Substitutions in a nanobody designed against a DUF982 domain-containing protein

A phenylalanine projects from a strand of the target, a DUF982 domain-containing protein from Hyphomicrobiales, and offers its aromatic ring to a nanobody (VHH) of 121 residues. The site also includes the neighbouring proline and a loop of mixed acidic and nonpolar residues. All structures and binding effects described here are computed, and none has been measured.

Target sequence: MNHGRFDEPVTILVGMGFPARIENAMEAYALLQDWPALQRSGAHTLALNACKAGVAGDVDPETVRATLIAFARRNDILVENTGPLPHGTDAGAGSGRSSFP

Starting nanobody sequence: EVQLVESGGGLVQPGGSLTLSCAASGSTSNILVMAWYRQAPGKKRELVAGIKDGNIIQYMDSVKGRFTISRDNAKNSVYLQMNSLRAEDTAVYYCTAIIDDPPRGVRYLYWGQGTLVTVSS

Structure prediction before any mutation:
Amino acid sequence: MNHGRFDEPVTILVGMGFPARIENAMEAYALLQDWPALQRSGAHTLALNACKAGVAGDVDPETVRATLIAFARRNDILVENTGPLPHGTDAGAGSGRSSFP
Amino acid sequence: EVQLVESGGGLVQPGGSLTLSCAASGSTSNILVMAWYRQAPGKKRELVAGIKDGNIIQYMDSVKGRFTISRDNAKNSVYLQMNSLRAEDTAVYYCTAIIDDPPRGVRYLYWGQGTLVTVSS
Repeated sequence: MNHGRFDEPVTILVGMGFPARIENAMEAYALLQDWPALQRSGAHTLALNACKAGVAGDVDPETVRATLIAFARRNDILVENTGPLPHGTDAGAGSGRSSFP
Repeated sequence: EVQLVESGGGLVQPGGSLTLSCAASGSTSNILVMAWYRQAPGKKRELVAGIKDGNIIQYMDSVKGRFTISRDNAKNSVYLQMNSLRAEDTAVYYCTAIIDDPPRGVRYLYWGQGTLVTVSS
């Protein structure tokens, strides 16, 4: 069973500004639980509560994903992972665009 | 659009060295972060080394002291010097770049095609 798996991953900047891929509600919840205490805000509280509800099965994964994206935009840490796929001279893509960003 | 071109992969004996290079081309004016990831067969993709602002650097623990990342901002290029290579370093290495697009208020993550590094006798 997918633990609240998102249709598409969310990429956000964490720590010193390096990207992390968040693929489900459990990962989002873990990230927000580890969020620096001095940087917690109302937006953090809303996102954490949505992720907790998503893990509990009370909120669908896409609603959790949308809430995570809103949090990331508000904190200016959202990364769009869907520029043109990295197909230089030879494509090495996996199962397709929908399973990667 | 941004394209990333990796080079420098190959076959090397344990204890040997390789230098990986990655050049970014296209719409490259606002590259914020360049990084190397790797993926060994059957394993998850993992961050090997990243560089931000030319001097903020992160390494995974197992490569610390053996690998050195550097960036040439004028050439929009990133390099990974890999020394004291071990069999566990065998993987496809991917260059990545995060590009800021301030007019649109978004950032994009781009991936290279990957270059294979094989450490074997």

Numbering runs sequentially along each chain and follows no antibody scheme. In the starting model, the binder's V33 (CDR1) and Q58 (CDR2) lie against the phenylalanine, target F18, while its Y37 (framework) and I98 (CDR3) meet target P19. CDR3 residues 107 to 109 follow the target loop from D76 to N81. Each trial is compared with the parent sequence, meaning the best design up to that point.

In trial 1, the R107K and L109Q variant is set against the starting design, and its predicted binding is about the same. Binder R107 rests against target L13, D76 and V79, forms a salt bridge with D76 and hydrogen bonds to its backbone. In a shifted pose, lysine keeps these polar links and adds a main-chain hydrogen bond with target L78, but loses the packing against D76. Q109 gives up leucine's contact with target N81, and both positions keep their main-chain bonds with target E80. Neither substitution is retained.

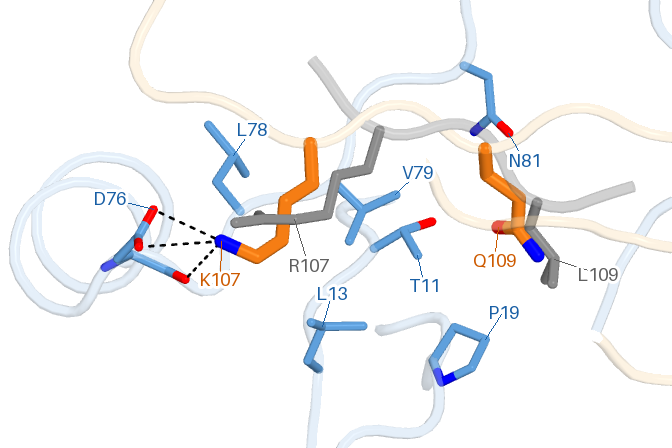
R107K and L109Q, with old side chains in gray and new ones in orange, beside target residues in blue that include L13, D76, V79 and N81. Only one of the repeated predictions is pictured each time, with dashes for its possible hydrogen bonds; some don't hold up in repeat predictions, and the text doesn't count them.

When Y108H and L109I are introduced in trial 2, the modelled complex is about as tight as before. Histidine preserves the tyrosine's contact with target E80 and also reaches T82, while isoleucine adds target V79 to the contacts leucine made. Exchanging ring for ring and one aliphatic residue for another appears tolerated, but the parent sequence stays as it is.

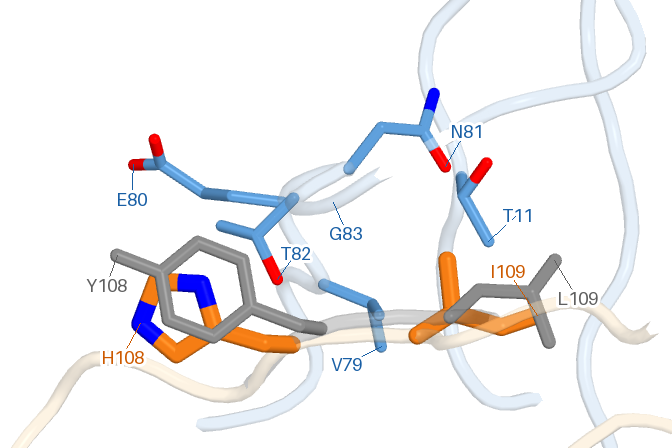
Y108H and L109I beside target V79, E80, N81 and T82.

Trial 3, I98M with Y108H, is predicted to be a roughly neutral change. Methionine stays against target V79 and trades P19 for L13, while histidine moves from target E80 to T82. Contacts are exchanged at both positions, which may explain the lack of a net effect, and the pair is not carried forward.

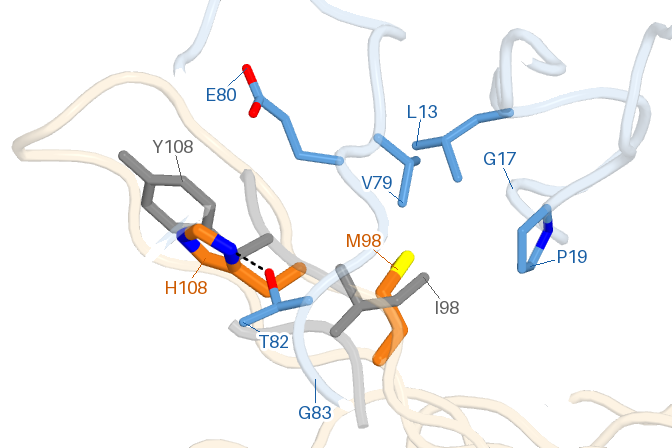
I98M and Y108H with target L13, P19, V79, E80 and T82.

In trial 4, I57T with Q58H is favorable for predicted binding. Binder I57 had no stable contact, and threonine only grazes target F18. Histidine lies against F18 as glutamine did, and the pose shifts so that the binder's framework L47 meets target P19. An imidazole ring may suit the phenyl ring better than a flexible amide does, although the effects of the two substitutions cannot be separated. Both enter the parent sequence.

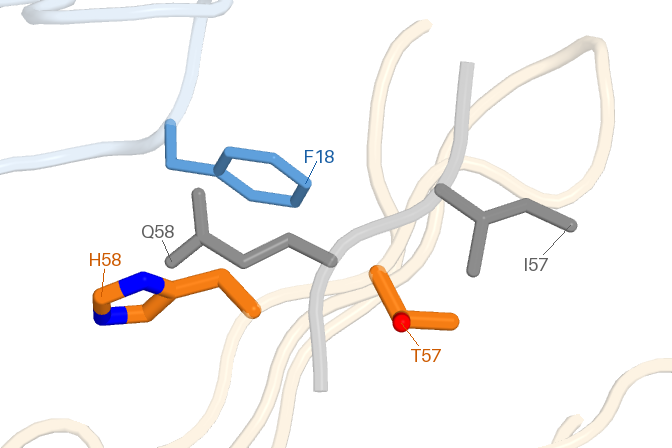
I57T and Q58H beside target F18.

Introduced into this new parent sequence in trial 5, R107Q and Y110H produce a large loss in predicted binding. The variant cannot be placed reliably on the target, so its contacts are unknown. Binder Y110 had no persistent contact, whereas R107 paired with target D76 through a charge that glutamine lacks. Loss of that salt bridge is a plausible cause, and the pair is dropped.

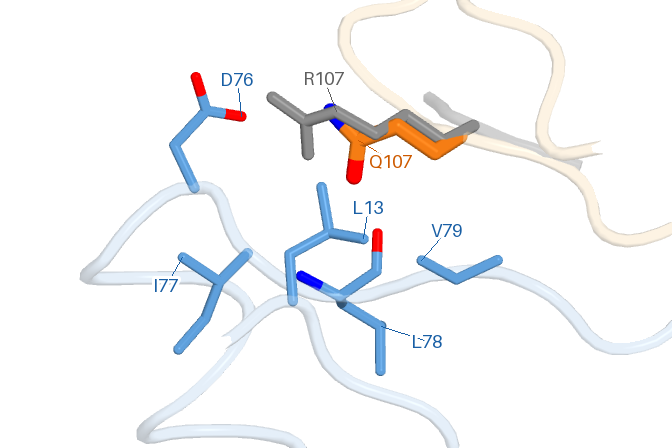
R107Q, overlaid on the parent pose, with target L13, D76 and V79.

With R107V and Y108S in trial 6, interaction with the target is expected to be strongly disfavored. No dependable pose emerges. Valine has neither the reach nor the charge of arginine for target D76, and serine lacks the ring that Y108 laid against target E80 and T82. Either loss could matter, and neither substitution is kept.

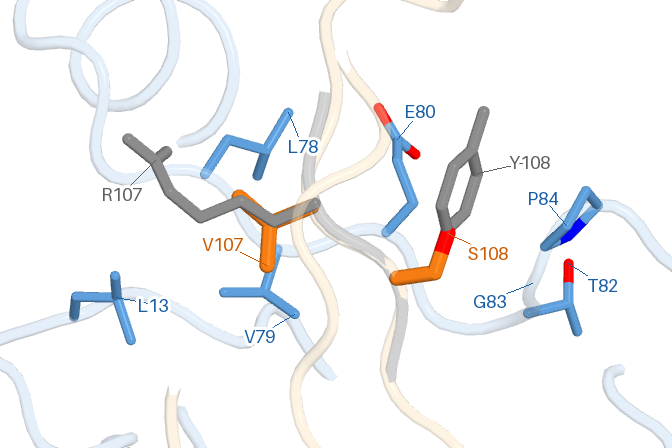
R107V and Y108S, overlaid on the parent pose, with target L13, V79, E80 and T82.

In trial 7, the K52Y and L109T variant is compared with the parent sequence, and its computed binding is far inferior. Binder K52, in CDR2, hydrogen bonded to the backbone of target M16 and leaned on F18, an arrangement that a bulky tyrosine may not reproduce. Binder L109 bonded to target E80 through its main chain, which threonine could in principle do too. The variant's pose is too uncertain to settle the cause, and it is set aside.

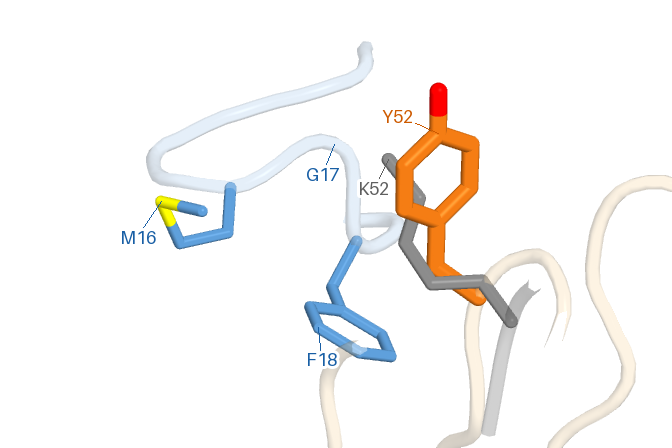
K52Y, overlaid on the parent pose, with target M16, G17 and F18.

When N55R and R107K are introduced in trial 8, the complex is predicted to be weaker. Position 55, in CDR2, makes no lasting contact with either side chain, and lysine keeps the salt bridge with target D76. The pose shifts, separating binder L47 from target P19 and binder I98 from target V79. Binder K44 gains a salt bridge with target E23, and binder L109 and W111 reach target N81, but these gains may not offset the lost nonpolar contacts. The parent sequence stands.

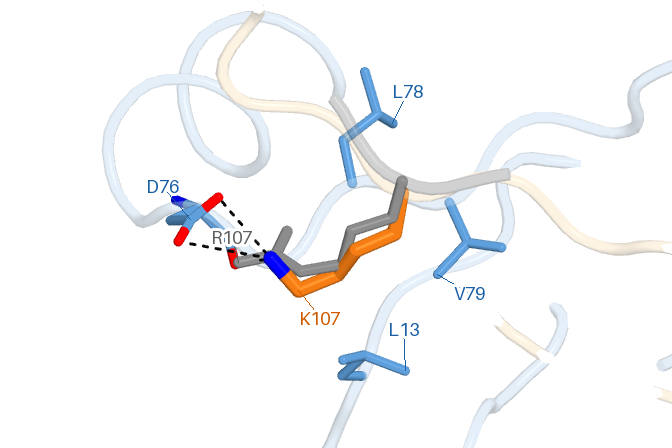
R107K with target L13, D76, L78 and V79, the parent binder overlaid on the variant's pose.

Trial 9, I51R with R107F, gives what is predicted to be a much worse binder, with no well-defined pose. Phenylalanine could cover target L13 and V79, but its side chain cannot make arginine's polar bonds with target D76. In CDR2, I51 only brushed target F18, though a long, charged replacement might disturb the binder's own packing. Both substitutions are discarded.

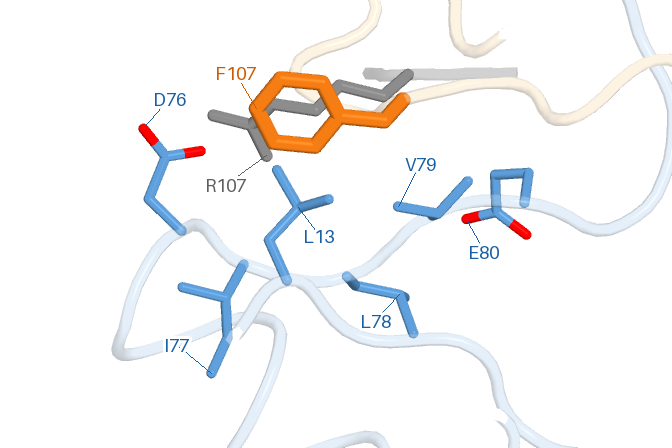
R107F, overlaid on the parent pose, with target L13, D76, V79 and E80.

In trial 10, R107F with Y110F is strongly unfavorable for predicted binding. Again the new contacts cannot be assigned. Y110F merely removes a hydroxyl from a residue with no stable target contact, so suspicion falls mainly on the loss of the arginine and its bonds to target D76. The parent sequence is unchanged.

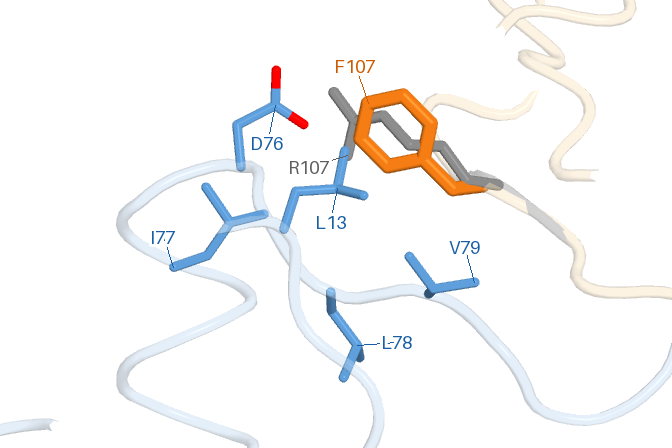
R107F, overlaid on the parent pose, beside target L13 and D76 to V79.

Introduced into the parent sequence in trial 11, H58F and Y108R produce a large drop in computed binding. Phenylalanine keeps a ring at the position facing target F18 but lacks histidine's polar nitrogens. Arginine replaces the ring that rested on target E80 and T82, and the prospect of a charge pair with E80 does not rescue the variant. Without a reliable pose the loss cannot be apportioned, and the pair is dropped.

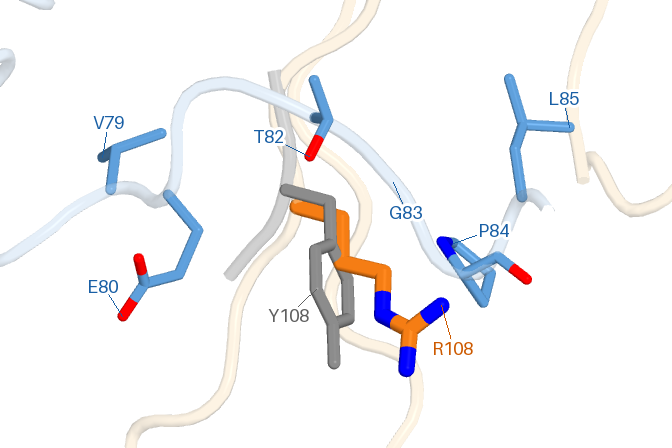
Y108R, overlaid on the parent pose, with target E80, T82, G83 and P84.

With I56L and L109H in trial 12, interaction with the target is predicted to be disfavored. In CDR2, I56 sat against target M16 and F18, which leucine only skims. Histidine keeps the main-chain bond with target E80, adds contact with V79 and N81, and hydrogen bonds with N81 and T82. As the pose shifts, binder K44 pairs with target E23 and binder L47 leaves target P19. As in trial 8, new polar bonds seem not to make up for looser nonpolar packing, and the variant is not retained.

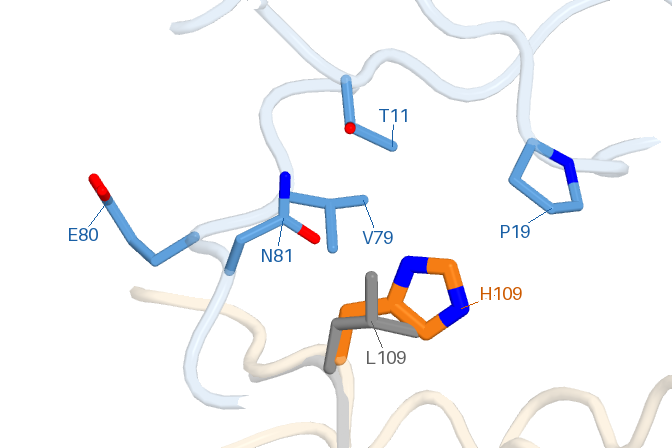
L109H with target T11, V79, E80 and N81, the parent binder overlaid on the variant's pose.

In trial 13, the V33T and I51Q variant is set against the parent sequence, and its predicted binding is far poorer. Binder V33 pressed against target F18, and binder I51 touched it lightly. Both replacements are more polar and may spoil the hydrophobic surroundings of that ring, although there is no trustworthy pose to confirm this. Neither is kept.

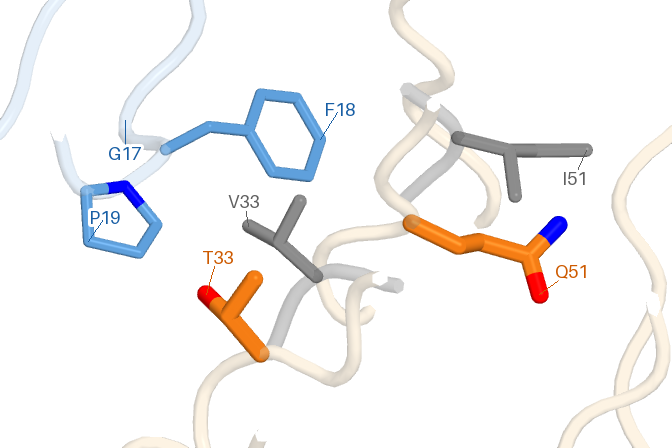
V33T and I51Q with target G17, F18 and P19.

When Y110E is introduced alone in trial 14, the modelled complex is tighter. Neither tyrosine nor glutamate holds a contact with the target from this CDR3 position. The pose shifts, however, bringing the binder's Y37, R45 and L109 against the target's P19, R21 and T11, respectively. The benefit therefore appears indirect, and the contacts do not show why glutamate prompts the movement. Y110E joins the parent sequence.

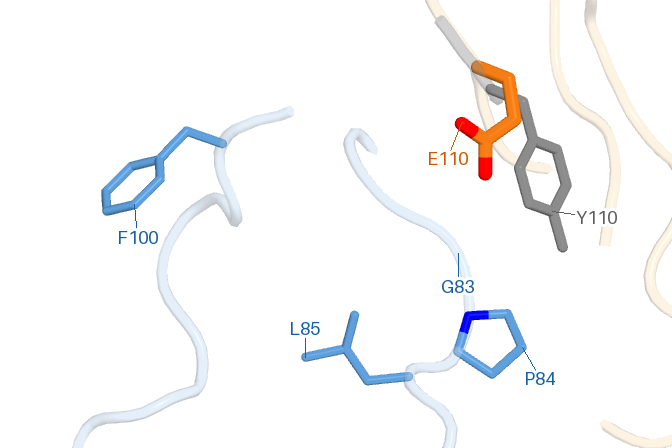
Y110E with target G83, P84, L85 and F100.

Trial 15, D100Y with R104A, yields what is predicted to be a better binder. Both positions are in CDR3. Binder residue 100 has no consistent target contact before or after, and alanine touches target P84 as arginine did, suggesting that a methyl group is enough there. The contacts do not explain the gain, and the two substitutions are carried forward together.

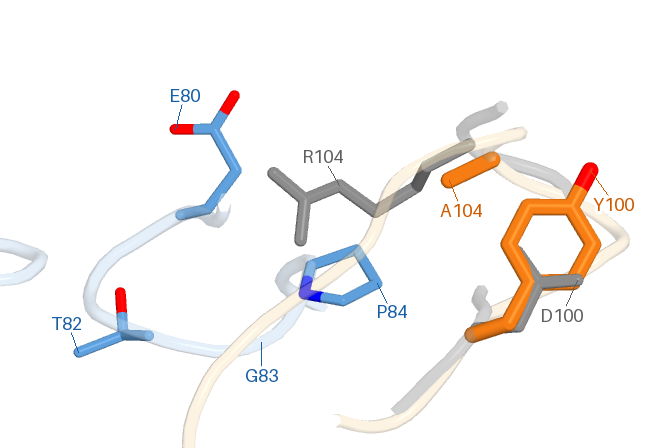
D100Y and R104A with target E80, T82, G83 and P84.

In trial 16, I98V with R107F is highly unfavorable for computed binding. Valine shortens a side chain that spanned target P19 and V79, and phenylalanine removes the charge facing target D76. No pose can be assigned with confidence, as with the earlier R107F variants, which points to that shared substitution without clearing I98V. The pair is rejected.

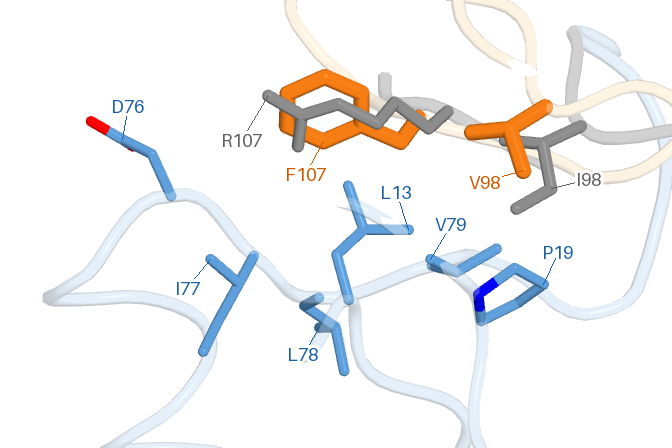
I98V and R107F with target L13, P19, D76 and V79.

Introduced into the current parent sequence in trial 17, N55R and R107K produce a loss in predicted binding. Binder position 55 again forms no stable contact. Lysine retains the salt bridge and hydrogen bonds of R107 but not its packing against target D76, which the flat guanidinium group may supply better. Since R107K was part of a neutral pair in trial 1, N55R may also contribute. Neither is adopted.

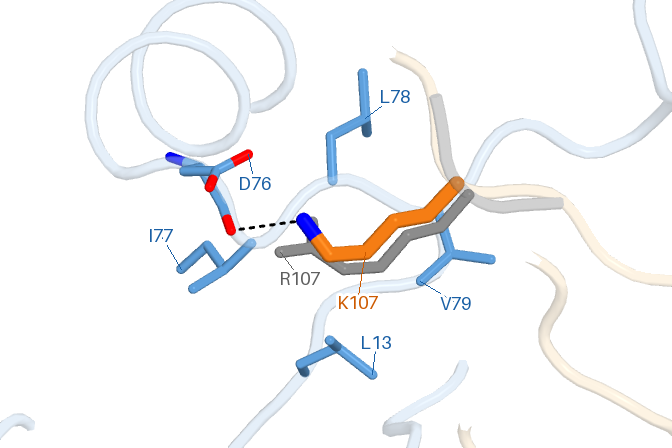
R107K with target L13, D76, I77, L78 and V79.

With Y108T alone in trial 18, interaction with the target is expected to be strongly disfavored. In the parent sequence, the tyrosine lies across target E80, T82, G83 and P84, whereas threonine reaches only T82. The pose shifts, binder D101 and A104 lose target P84, and binder R45 leaves target R21. The broad ring probably both covers this loop and steadies the rest of CDR3 against it. Tyrosine is retained.

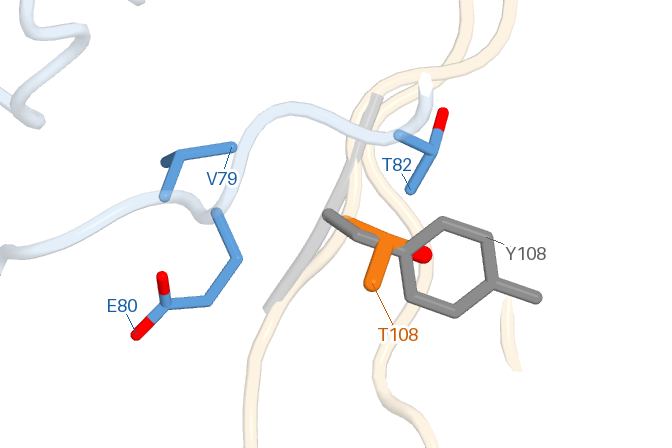
Y108T with target V79, E80 and T82, the parent binder overlaid on the variant's pose.

The best design overall is the variant from trial 15, which carries I57T, Q58H, D100Y, R104A and Y110E. Its predicted binding is far better than that of the starting design, and its interface is modelled with confidence.

Final nanobody sequence: EVQLVESGGGLVQPGGSLTLSCAASGSTSNILVMAWYRQAPGKKRELVAGIKDGNITHYMDSVKGRFTISRDNAKNSVYLQMNSLRAEDTAVYYCTAIIYDPPAGVRYLEWGQGTLVTVSS

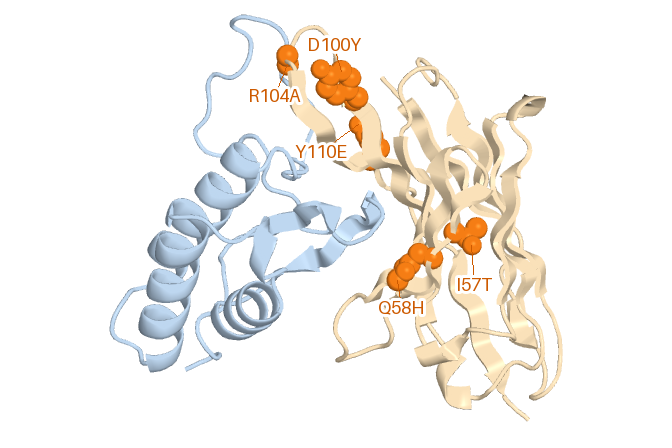
The whole final complex, with the target in pale blue, the binder in pale orange and the side chains that differ from the start as orange spheres.

The predictions favor a binder that closely covers target M16, F18 and P19. Nonpolar V33, L47, I56 and I98 provide much of that cover, together with the rings of Y37 and H58 and with K52, which also bonds to the target backbone. Along the target loop, the predictions favor a long, positively charged side chain at binder position 107, preferably arginine, to pair with target D76 while resting on L13 and V79. They also favor a ring at binder position 108, where tyrosine is kept and histidine appears tolerated in the starting design. Position 109 bonds to target E80 through its main chain and seems more permissive. Glutamate at 110 and the pairs T57 with H58 and Y100 with A104 improve predicted binding, for reasons the contacts explain at best in part.

The clearest change to avoid is replacing the ring at binder position 108 with a small side chain such as threonine. On the evidence of paired substitutions, the predictions also disfavor an uncharged residue at 107, polar replacements at 33 and 51, and variants that gain peripheral polar bonds while loosening the packing around target F18 and P19.